# Mutational study of a minibinder against a C-lysozyme inhibitor

The target is the C-lysozyme inhibitor from Alphaproteobacteria.

Target sequence: MRLASLALVLMTAAANAQDAPRTLSTYLAEPEWAARFDRLFADMSKPDWLARATEGEQVDVTLDGKPFSVLFACKQHDCGAHQMAVLFDNDTMYALQLETDYNSPHEALTWLNIGGGPESIDGKTILYAAMTGSLFNHPDMFDFPAE

Starting binder: MTEYELIRREVIEEIKEVVKEYKGEDPDKIRREILRKFLSETDDRRMLQAAFEIVFDEELFERILKA

Predicted starting complex, target first:
């Protein structure tokens, strides 16, 4: 709780987040970025836990030889069961959502705006690595050149 | 043997094939090629979980690289 509260306070301290931690909440406070994020969900609802999420700081990667950024958030007090990773640059935004129902044996991964094409596999690798923690523990592995 | 243990054994065998194909390459490049292969071939979370666990288990992965 206190770490998430401190992160939230930091995010609300700046109108421009250049000197503050860059997190999903920081980006969602910007209307144009938030509109891009909303479009990922189409007719689905965004998870309500995003409002009080535990968040990681932005990590930069290379996808198709271009700079991309990754954001991670999870449900406060239930991080393993409810997760969101976002992979984006100025023109492109992908996401992966994990929802686990402990009353059911099924886990649900939802790939948002990213499909099965060859260039999409590297993006999926980055998104899944953000959820496992591998992205943050092994950042040099996730630099994917242009093909 | 549990179903996951069987899946994990199958995943190890597939990893060994990639390791053989990229023998002598930097271990991080080999890890990346393994993860890329599994994400291109399956959406099965148990297979993906096994692949990520094995490539980032440094002692196990080093043994696989040496074999």
């Amino acid at each position: 709780m206190r770490l998430a509260s401190l992160a939230l306070v930091l995010m609300t301290a700046a109108a421009n987040a250049q000197d503050a931690p860059r997190t999903l909440s920081t980006y969602l406070a910007e209307p144009e970025w938030a509109a891009r994020f909303d479009r990922l969900f189409a007719d689905m609802s965004k998870p309500d836990w995003l409002a009080r999420a535990t968040e990681g700081e932005q990590v930069d990667v290379t996808l198709d030889g271009k700079p991309f950024s990754v954001l991670f958030a999870c449900k406060q007090h239930d991080c393993g069961a409810h997760q969101m990773a976002v992979l984006f640059d100025n023109d492109t935004m992908y996401a992966l959502q994990l929802e686990t129902d402990y009353n059911s044996p099924h886990e649900a991964l939802t790939w948002l705006n990213i499909g099965g094409g060859p260039e999409s596999i590297d993006g999926k690798t980055i998104l899944y690595a953000a959820m496992t923690g591998s992205l943050f523990n092994h950042p040099d592995m996730f630099d994917f050149p242009a093909e | 043997m549990t179903e996951y243990e069987l899946i994990r054994r199958e995943v190890i065998e597939e990893i060994k094939e990639v390791v053989k194909e990229y023998k002598g390459e930097d271990p991080d490049k080999i890890r990346r090629e393994i993860l890329r292969k599994f994400l291109s071939e399956t959406d099965d979370r148990r297979m993906l979980q096994a692949a990520f666990e094995i490539v980032f288990d440094e002692e196990l992965f080093e043994r696989i690289l040496k074999a």

All structures here, and all judgments of whether a mutation helps, harms or preserves binding, are computed rather than measured.

## The contacts around target M141

Trial 1 changes the binder's D to L at position 43 and F to L at position 56, and in our computational screen the pair is predicted to weaken binding. Originally, loop residue D43 grazes target W111, while F56 in helix 3 rests against target S134, H138 and M141. The variant cannot be placed reliably, so neither mutation can be singled out. The starting binder remains the working design.

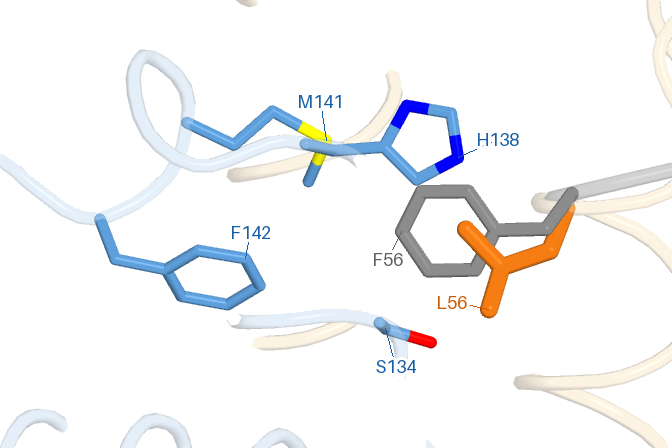
F to L at position 56, overlaid on the earlier pose, with the old side chain gray, the new one orange, and target S134, H138, M141 and F142 blue. In every panel, a dashed line is a polar contact in that particular model; a bond that most other predictions lack is treated as absent in the text.

Trial 2, R to I at position 32, produces much tighter predicted binding. In helix 2, the arginine lies against target M141 and F144; isoleucine keeps both and adds F142. This hydrophobic target loop probably suits a nonpolar neighbor better than a charged one. I32 enters the working design.

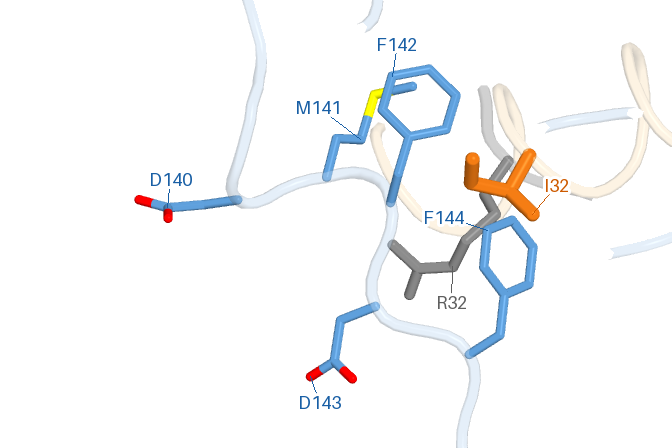
R to I at position 32, beside target M141, F142 and F144.

## Helix 3 and target E107

According to the prediction for trial 3, R to K at position 45 makes the binder worse at holding the target. Both side chains reach from helix 3 to target L98 and E107, and both form a salt bridge with E107. The contacts do not explain the loss, and arginine stays.

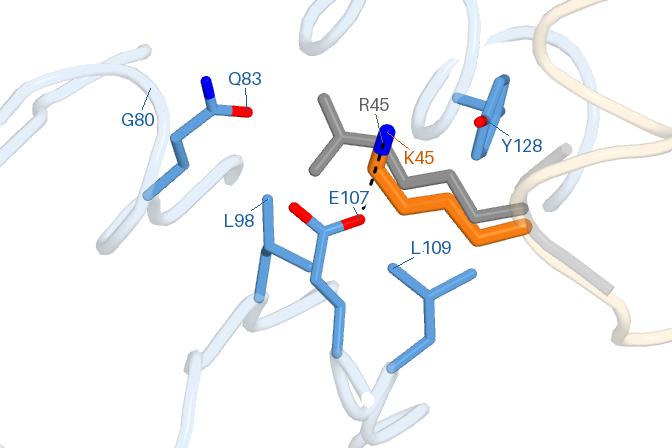
R to K at position 45, with target L98, E107, L109 and Y128.

Trial 4 combines R to K at position 45 with R to E at position 63, and is predicted to weaken binding. Lysine keeps the salt bridge and also touches target Y128, while position 63, in helix 4, has no lasting contact in either form. The charge reversal does not rescue the lysine variant, and both mutations are dropped.

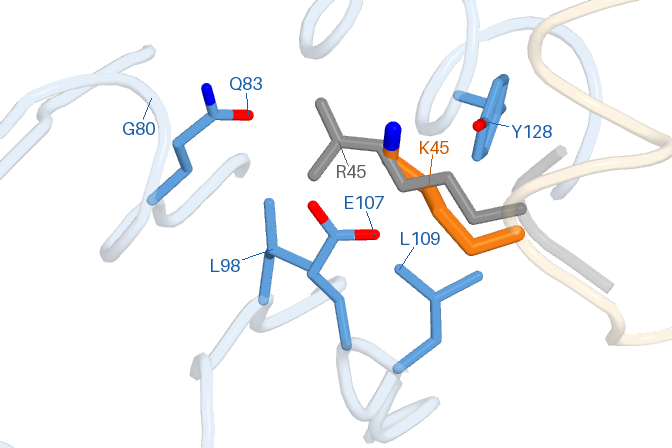
R to K at position 45, near target L98, E107 and Y128.

In trial 5, I to A at position 32 with R to N at position 45 produces essentially unaltered predicted binding. Alanine only brushes target M141. Asparagine gives up the salt bridge but hydrogen-bonds to target E107 and Y128 and touches L109, and binder Q49 gains a backbone hydrogen bond to target Y128. These bonds may offset the lost packing, or removing arginine may have been what mattered most at position 32. The working design stands.

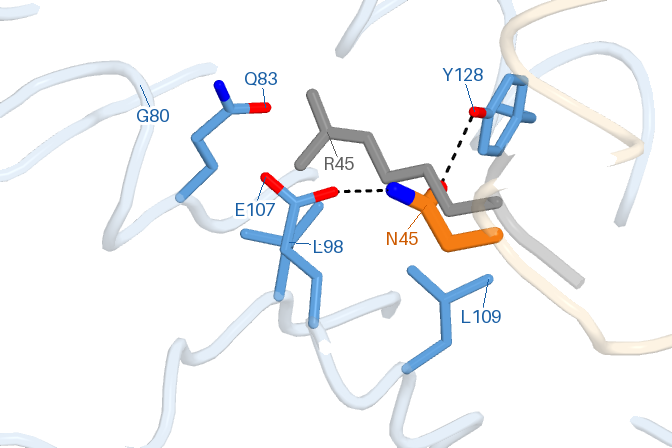
R to N at position 45, with target E107, L109 and Y128.

## Along the target helix from I121 to Y128

Trial 6 changes L to Q at position 39 and S to A at position 40, making the binder better, by prediction, at holding the target. In helix 2, L39 lies against target W111, T125 and Y128, whereas glutamine meets I121 and K124. Position 40 stays on target I121, a nonpolar partner that plausibly suits alanine. The gain comes despite lost contacts, including binder D43's hydrogen bond to target W111. Both mutations are carried forward.

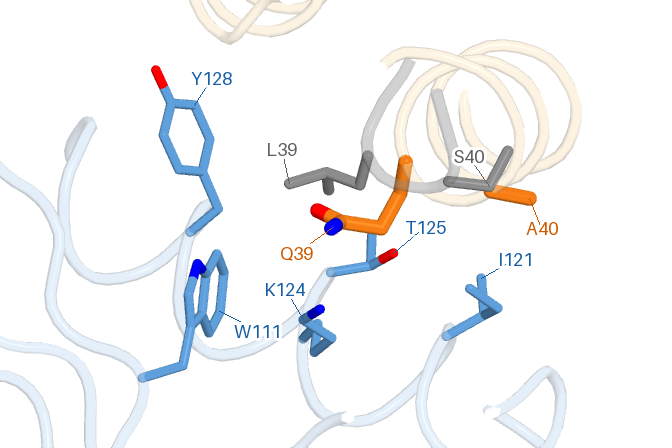
L to Q at position 39 and S to A at position 40, with target W111, I121, K124 and T125.

Trial 7, Q to L at position 39 with L to N at position 48, is predicted to weaken binding greatly. L39 returns to target T125 and Y128. In helix 3, N48 still touches target Y128, but a polar amide is probably a poor replacement for leucine against an aromatic ring. Binder L35 also loses target F142, and the pair is discarded.

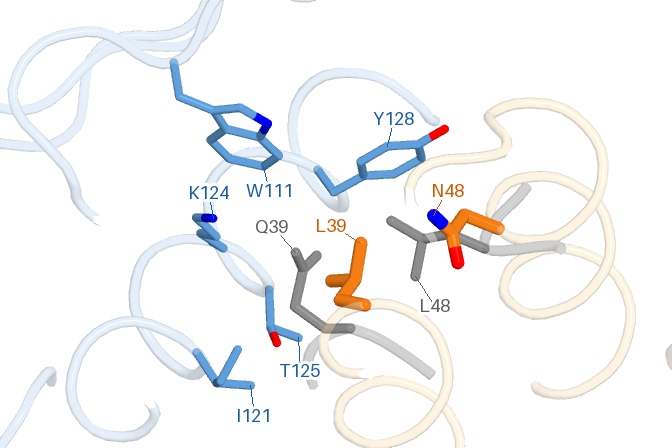
Q to L at position 39 and L to N at position 48, near target K124, T125 and Y128.

What A to V at position 51 produces in trial 8 is much weaker predicted binding. Neither residue holds a contact with the target, and the contacts gained elsewhere, including a salt bridge from binder D43 to target K124, do not explain the loss. The branched valine may crowd the binder's fold or destabilize helix 3. Alanine is retained.

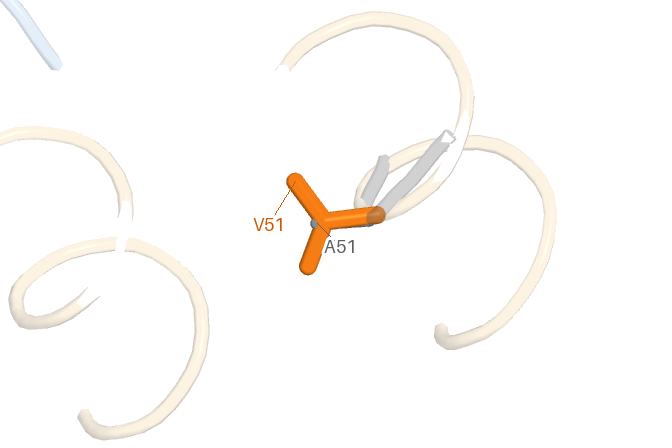
A to V at position 51, with no target residue near enough to draw.

## From target Y128 to the M141 loop

According to the prediction for trial 9, I to L at position 32 with L to W at position 35 makes the binder far worse at holding the target. Both original helix 2 residues touch target F142, and the variant has no dependable bound structure. Tryptophan may be too large here, although its effect is not isolated. Neither mutation is kept.

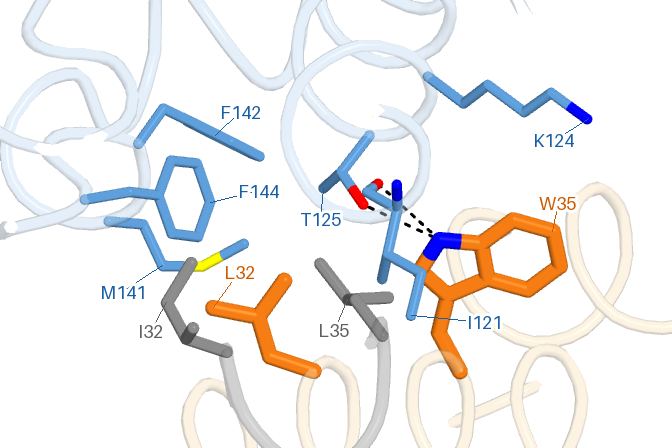
I to L at position 32 and L to W at position 35, with target M141, F142 and F144.

Trial 10 introduces R to Q at position 31 and F to W at position 52, and is predicted to weaken binding sharply. Position 31, in helix 2, stays against target M141. F52, in helix 3, covers target Y128, A129, T132 and S134; tryptophan hydrogen-bonds to S134 but loses A129. Binder D28, Q39 and F56 also lose contacts, suggesting that the larger ring displaces the interface. The variant is set aside.

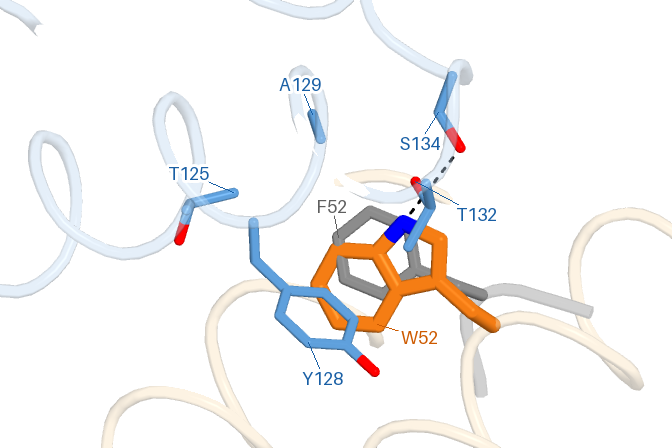
F to W at position 52, with target Y128, A129, T132 and S134.

In trial 11, R to M at position 31 with E to S at position 58 produces much weaker predicted binding. Beforehand, R31 rests on target M141, and E58 in helix 4 skims target H138. No trustworthy placement emerges for the variant, so the cause is unresolved and the working design is unchanged.

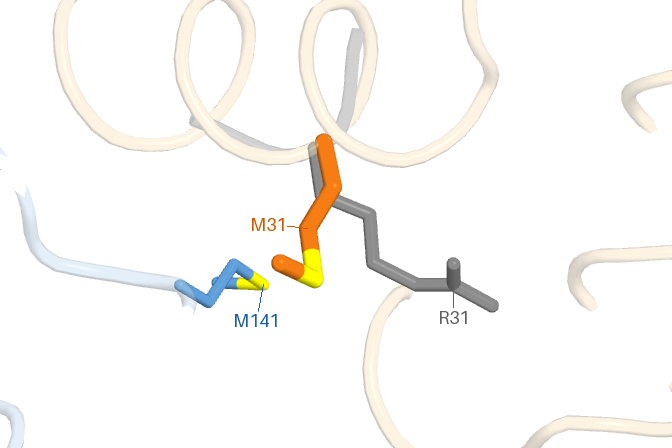
R to M at position 31, overlaid on the earlier pose beside target M141.

Trial 12, I to V at position 34 with Q to D at position 49, is predicted to make the binder better at holding the target. Position 34, in helix 2, stays out of steady contact. In helix 3, Q49 only grazes target Y128, whereas aspartate lies against it and forms a hydrogen bond, plausibly as an acceptor. Binder R36 and R45 also regain target I121 and L98, respectively. Both mutations join the working design, their contributions unseparated.

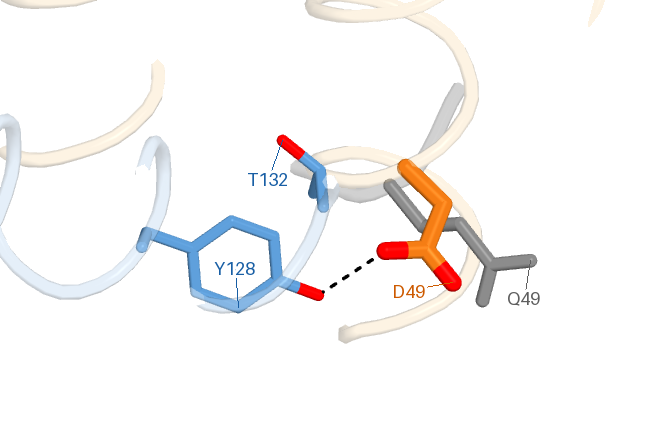
Q to D at position 49, beside target Y128 and T132.

Trial 13 changes R to I at position 31 and F to S at position 52, and is predicted to leave binding about the same. I31 keeps target M141, while serine trades the ring's broad packing for a hydrogen bond to target S134. That bond or the nonpolar I31 may compensate, so an aromatic residue at position 52 does not appear essential. Neither mutation is adopted.

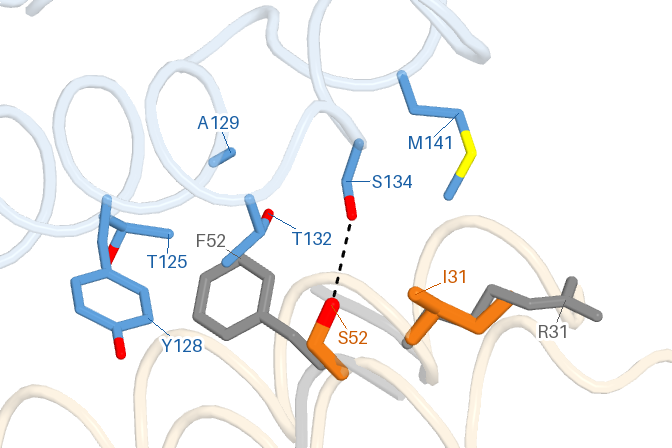
F to S at position 52 and R to I at position 31, with target Y128, S134 and M141.

## The target strands and neighboring surfaces

What trial 14 produces, with E to L at position 25 and R to K at position 45, is tighter predicted binding. Loop position 25 has no persistent target contact before or after. Lysine preserves the contact with target L98 and the E107 salt bridge, adding L109 and a backbone hydrogen bond to Y128. Since lysine alone fares worse in trial 3, the gain may depend on L25 or on the mutations adopted in between. Both are carried forward.

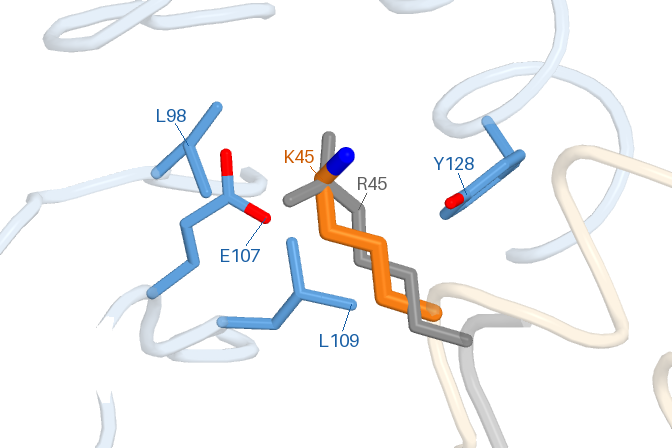
R to K at position 45, among target L98, E107, L109 and Y128.

According to the prediction for trial 15, Q to L at position 39 makes the binder no better or worse at holding the target. Leucine keeps target K124 and exchanges T125 for W111, to which binder D43 gains a hydrogen bond. Glutamine stays. Although the backgrounds differ, this tolerance hints that A40 matters in trial 6 and N48 in trial 7.

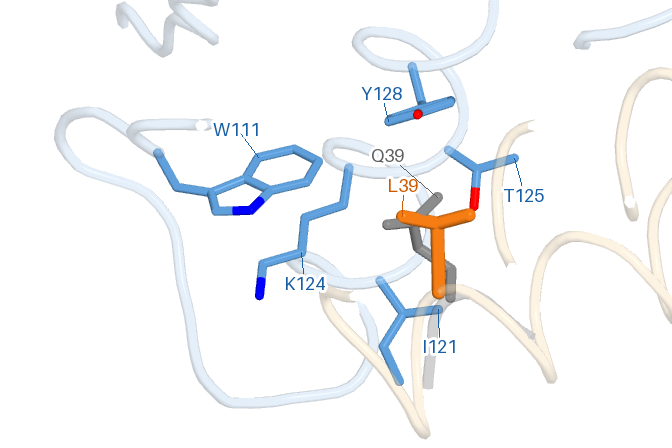
Q to L at position 39, with target W111, K124 and T125.

Trial 16, K to V at position 45 with F to L at position 56, is predicted to weaken binding greatly. Valine touches only target L109, and the salt bridge is lost. Binder D49 now lies near target E107, where like charges probably repel. L56 also loses target F142, so either mutation could contribute, and both are rejected.

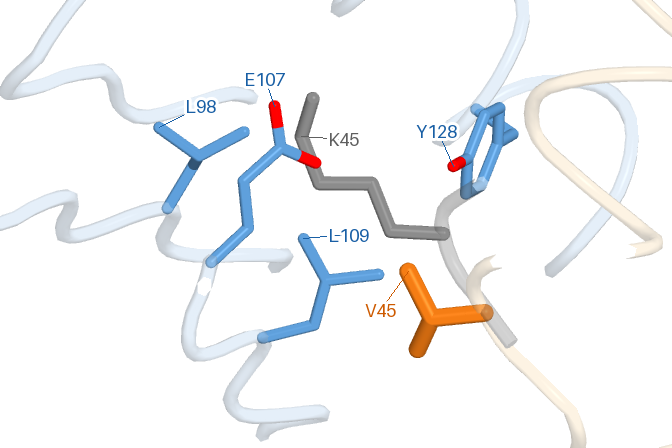
K to V at position 45, with target L98, E107, L109 and Y128.

In trial 17, Q to I at position 39 with K to R at position 45 produces roughly unaltered predicted binding. Isoleucine adds target Y128 to K124 and T125. Arginine keeps the salt bridge to target E107 but loses the backbone hydrogen bond, and binder D43 loses its bridge to target K124. Gains and losses may cancel, and the working design stands.

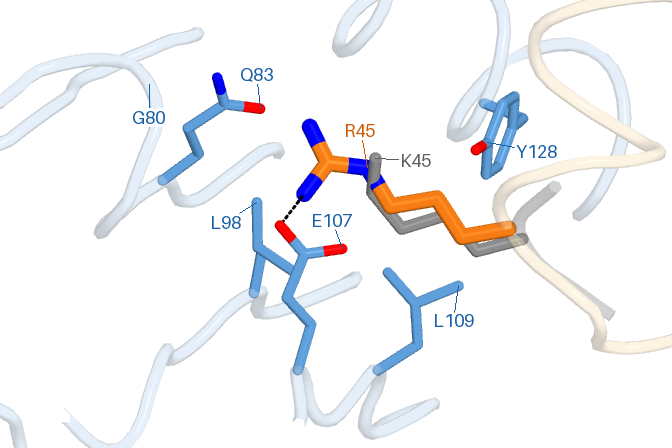
K to R at position 45, near target L98, E107, L109 and Y128.

By the prediction for trial 18, L to E at position 35 makes the binder far worse at holding the target. Leucine sits against target F142, while the glutamate variant cannot be positioned with confidence. Burying a charge beside that ring is probably costly, and leucine is retained.

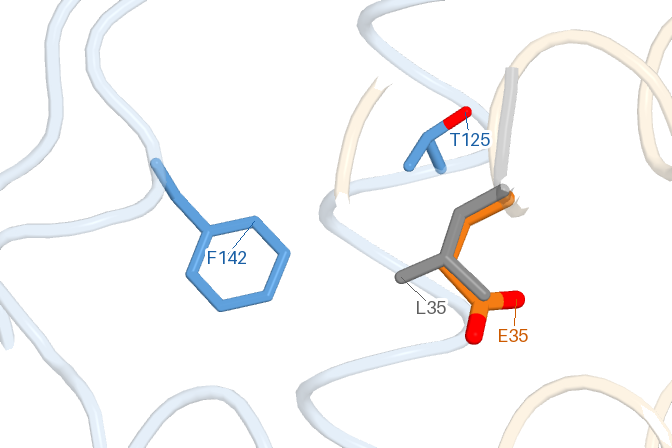
L to E at position 35, with target T125 and F142.

Trial 19 pairs Y to H at position 22 with Q to L at position 39, and is predicted to leave binding essentially unchanged. Position 22, in helix 1, engages no target residue consistently. Leucine adds target W111 to K124 and T125, while binder K45 loses its backbone hydrogen bond to target Y128, perhaps an even exchange. Neither mutation is kept.

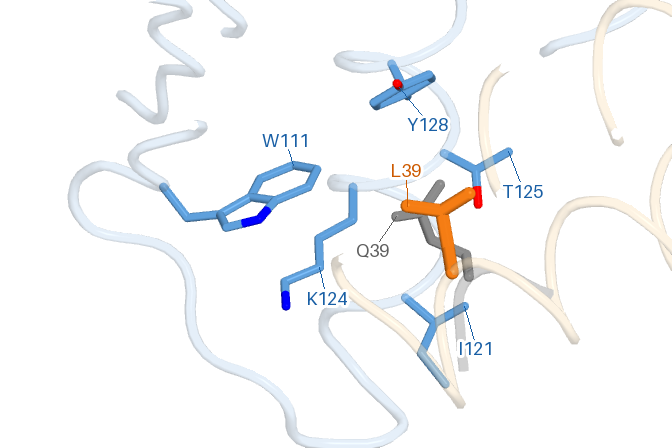
Q to L at position 39, beside target W111, K124, T125 and Y128.

## The interface as a whole

The best design is that of trial 14, predicted to bind far better than the starting binder. It carries L25, I32, V34, Q39, A40, K45 and D49.

Final binder: MTEYELIRREVIEEIKEVVKEYKGLDPDKIRIEVLRKFQAETDDKRMLDAAFEIVFDEELFERILKA

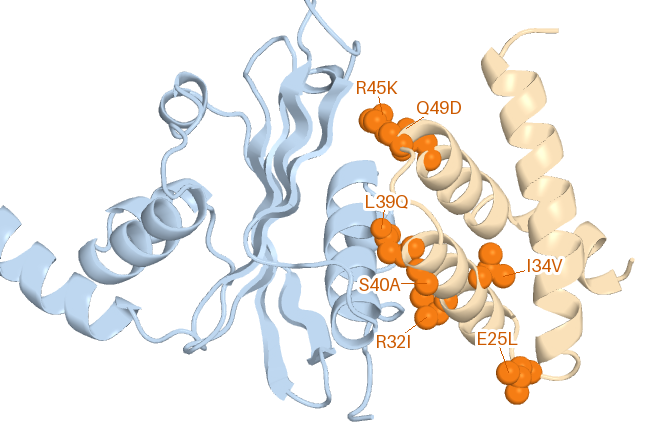
The final complex, with the target pale blue, the binder pale orange, and side chains that differ from the start as orange spheres.

The predictions favor nonpolar side chains against the target's M141, F142 and F144, supplied by binder I32, L35 and F56. Along the target helix, they favor binder A40 on I121, and L48 and F52 on Y128, with D49 as a hydrogen-bonding partner. Position 39 accepts glutamine, leucine or isoleucine, and position 52 tolerates serine alongside I31.

Complementary charges complete the modelled interface: binder R36 pairs with target D122 and E147, and binder D43 with target K124. Position 45 is best given a side chain that can engage target E107, whether lysine, arginine or, in one combination, asparagine. The predictions disfavor glutamate at position 35 and valine at 51. On the less certain evidence of paired mutations, they also disfavor tryptophan at 35 or 52, asparagine at 48, valine at 45 and leucine at 56.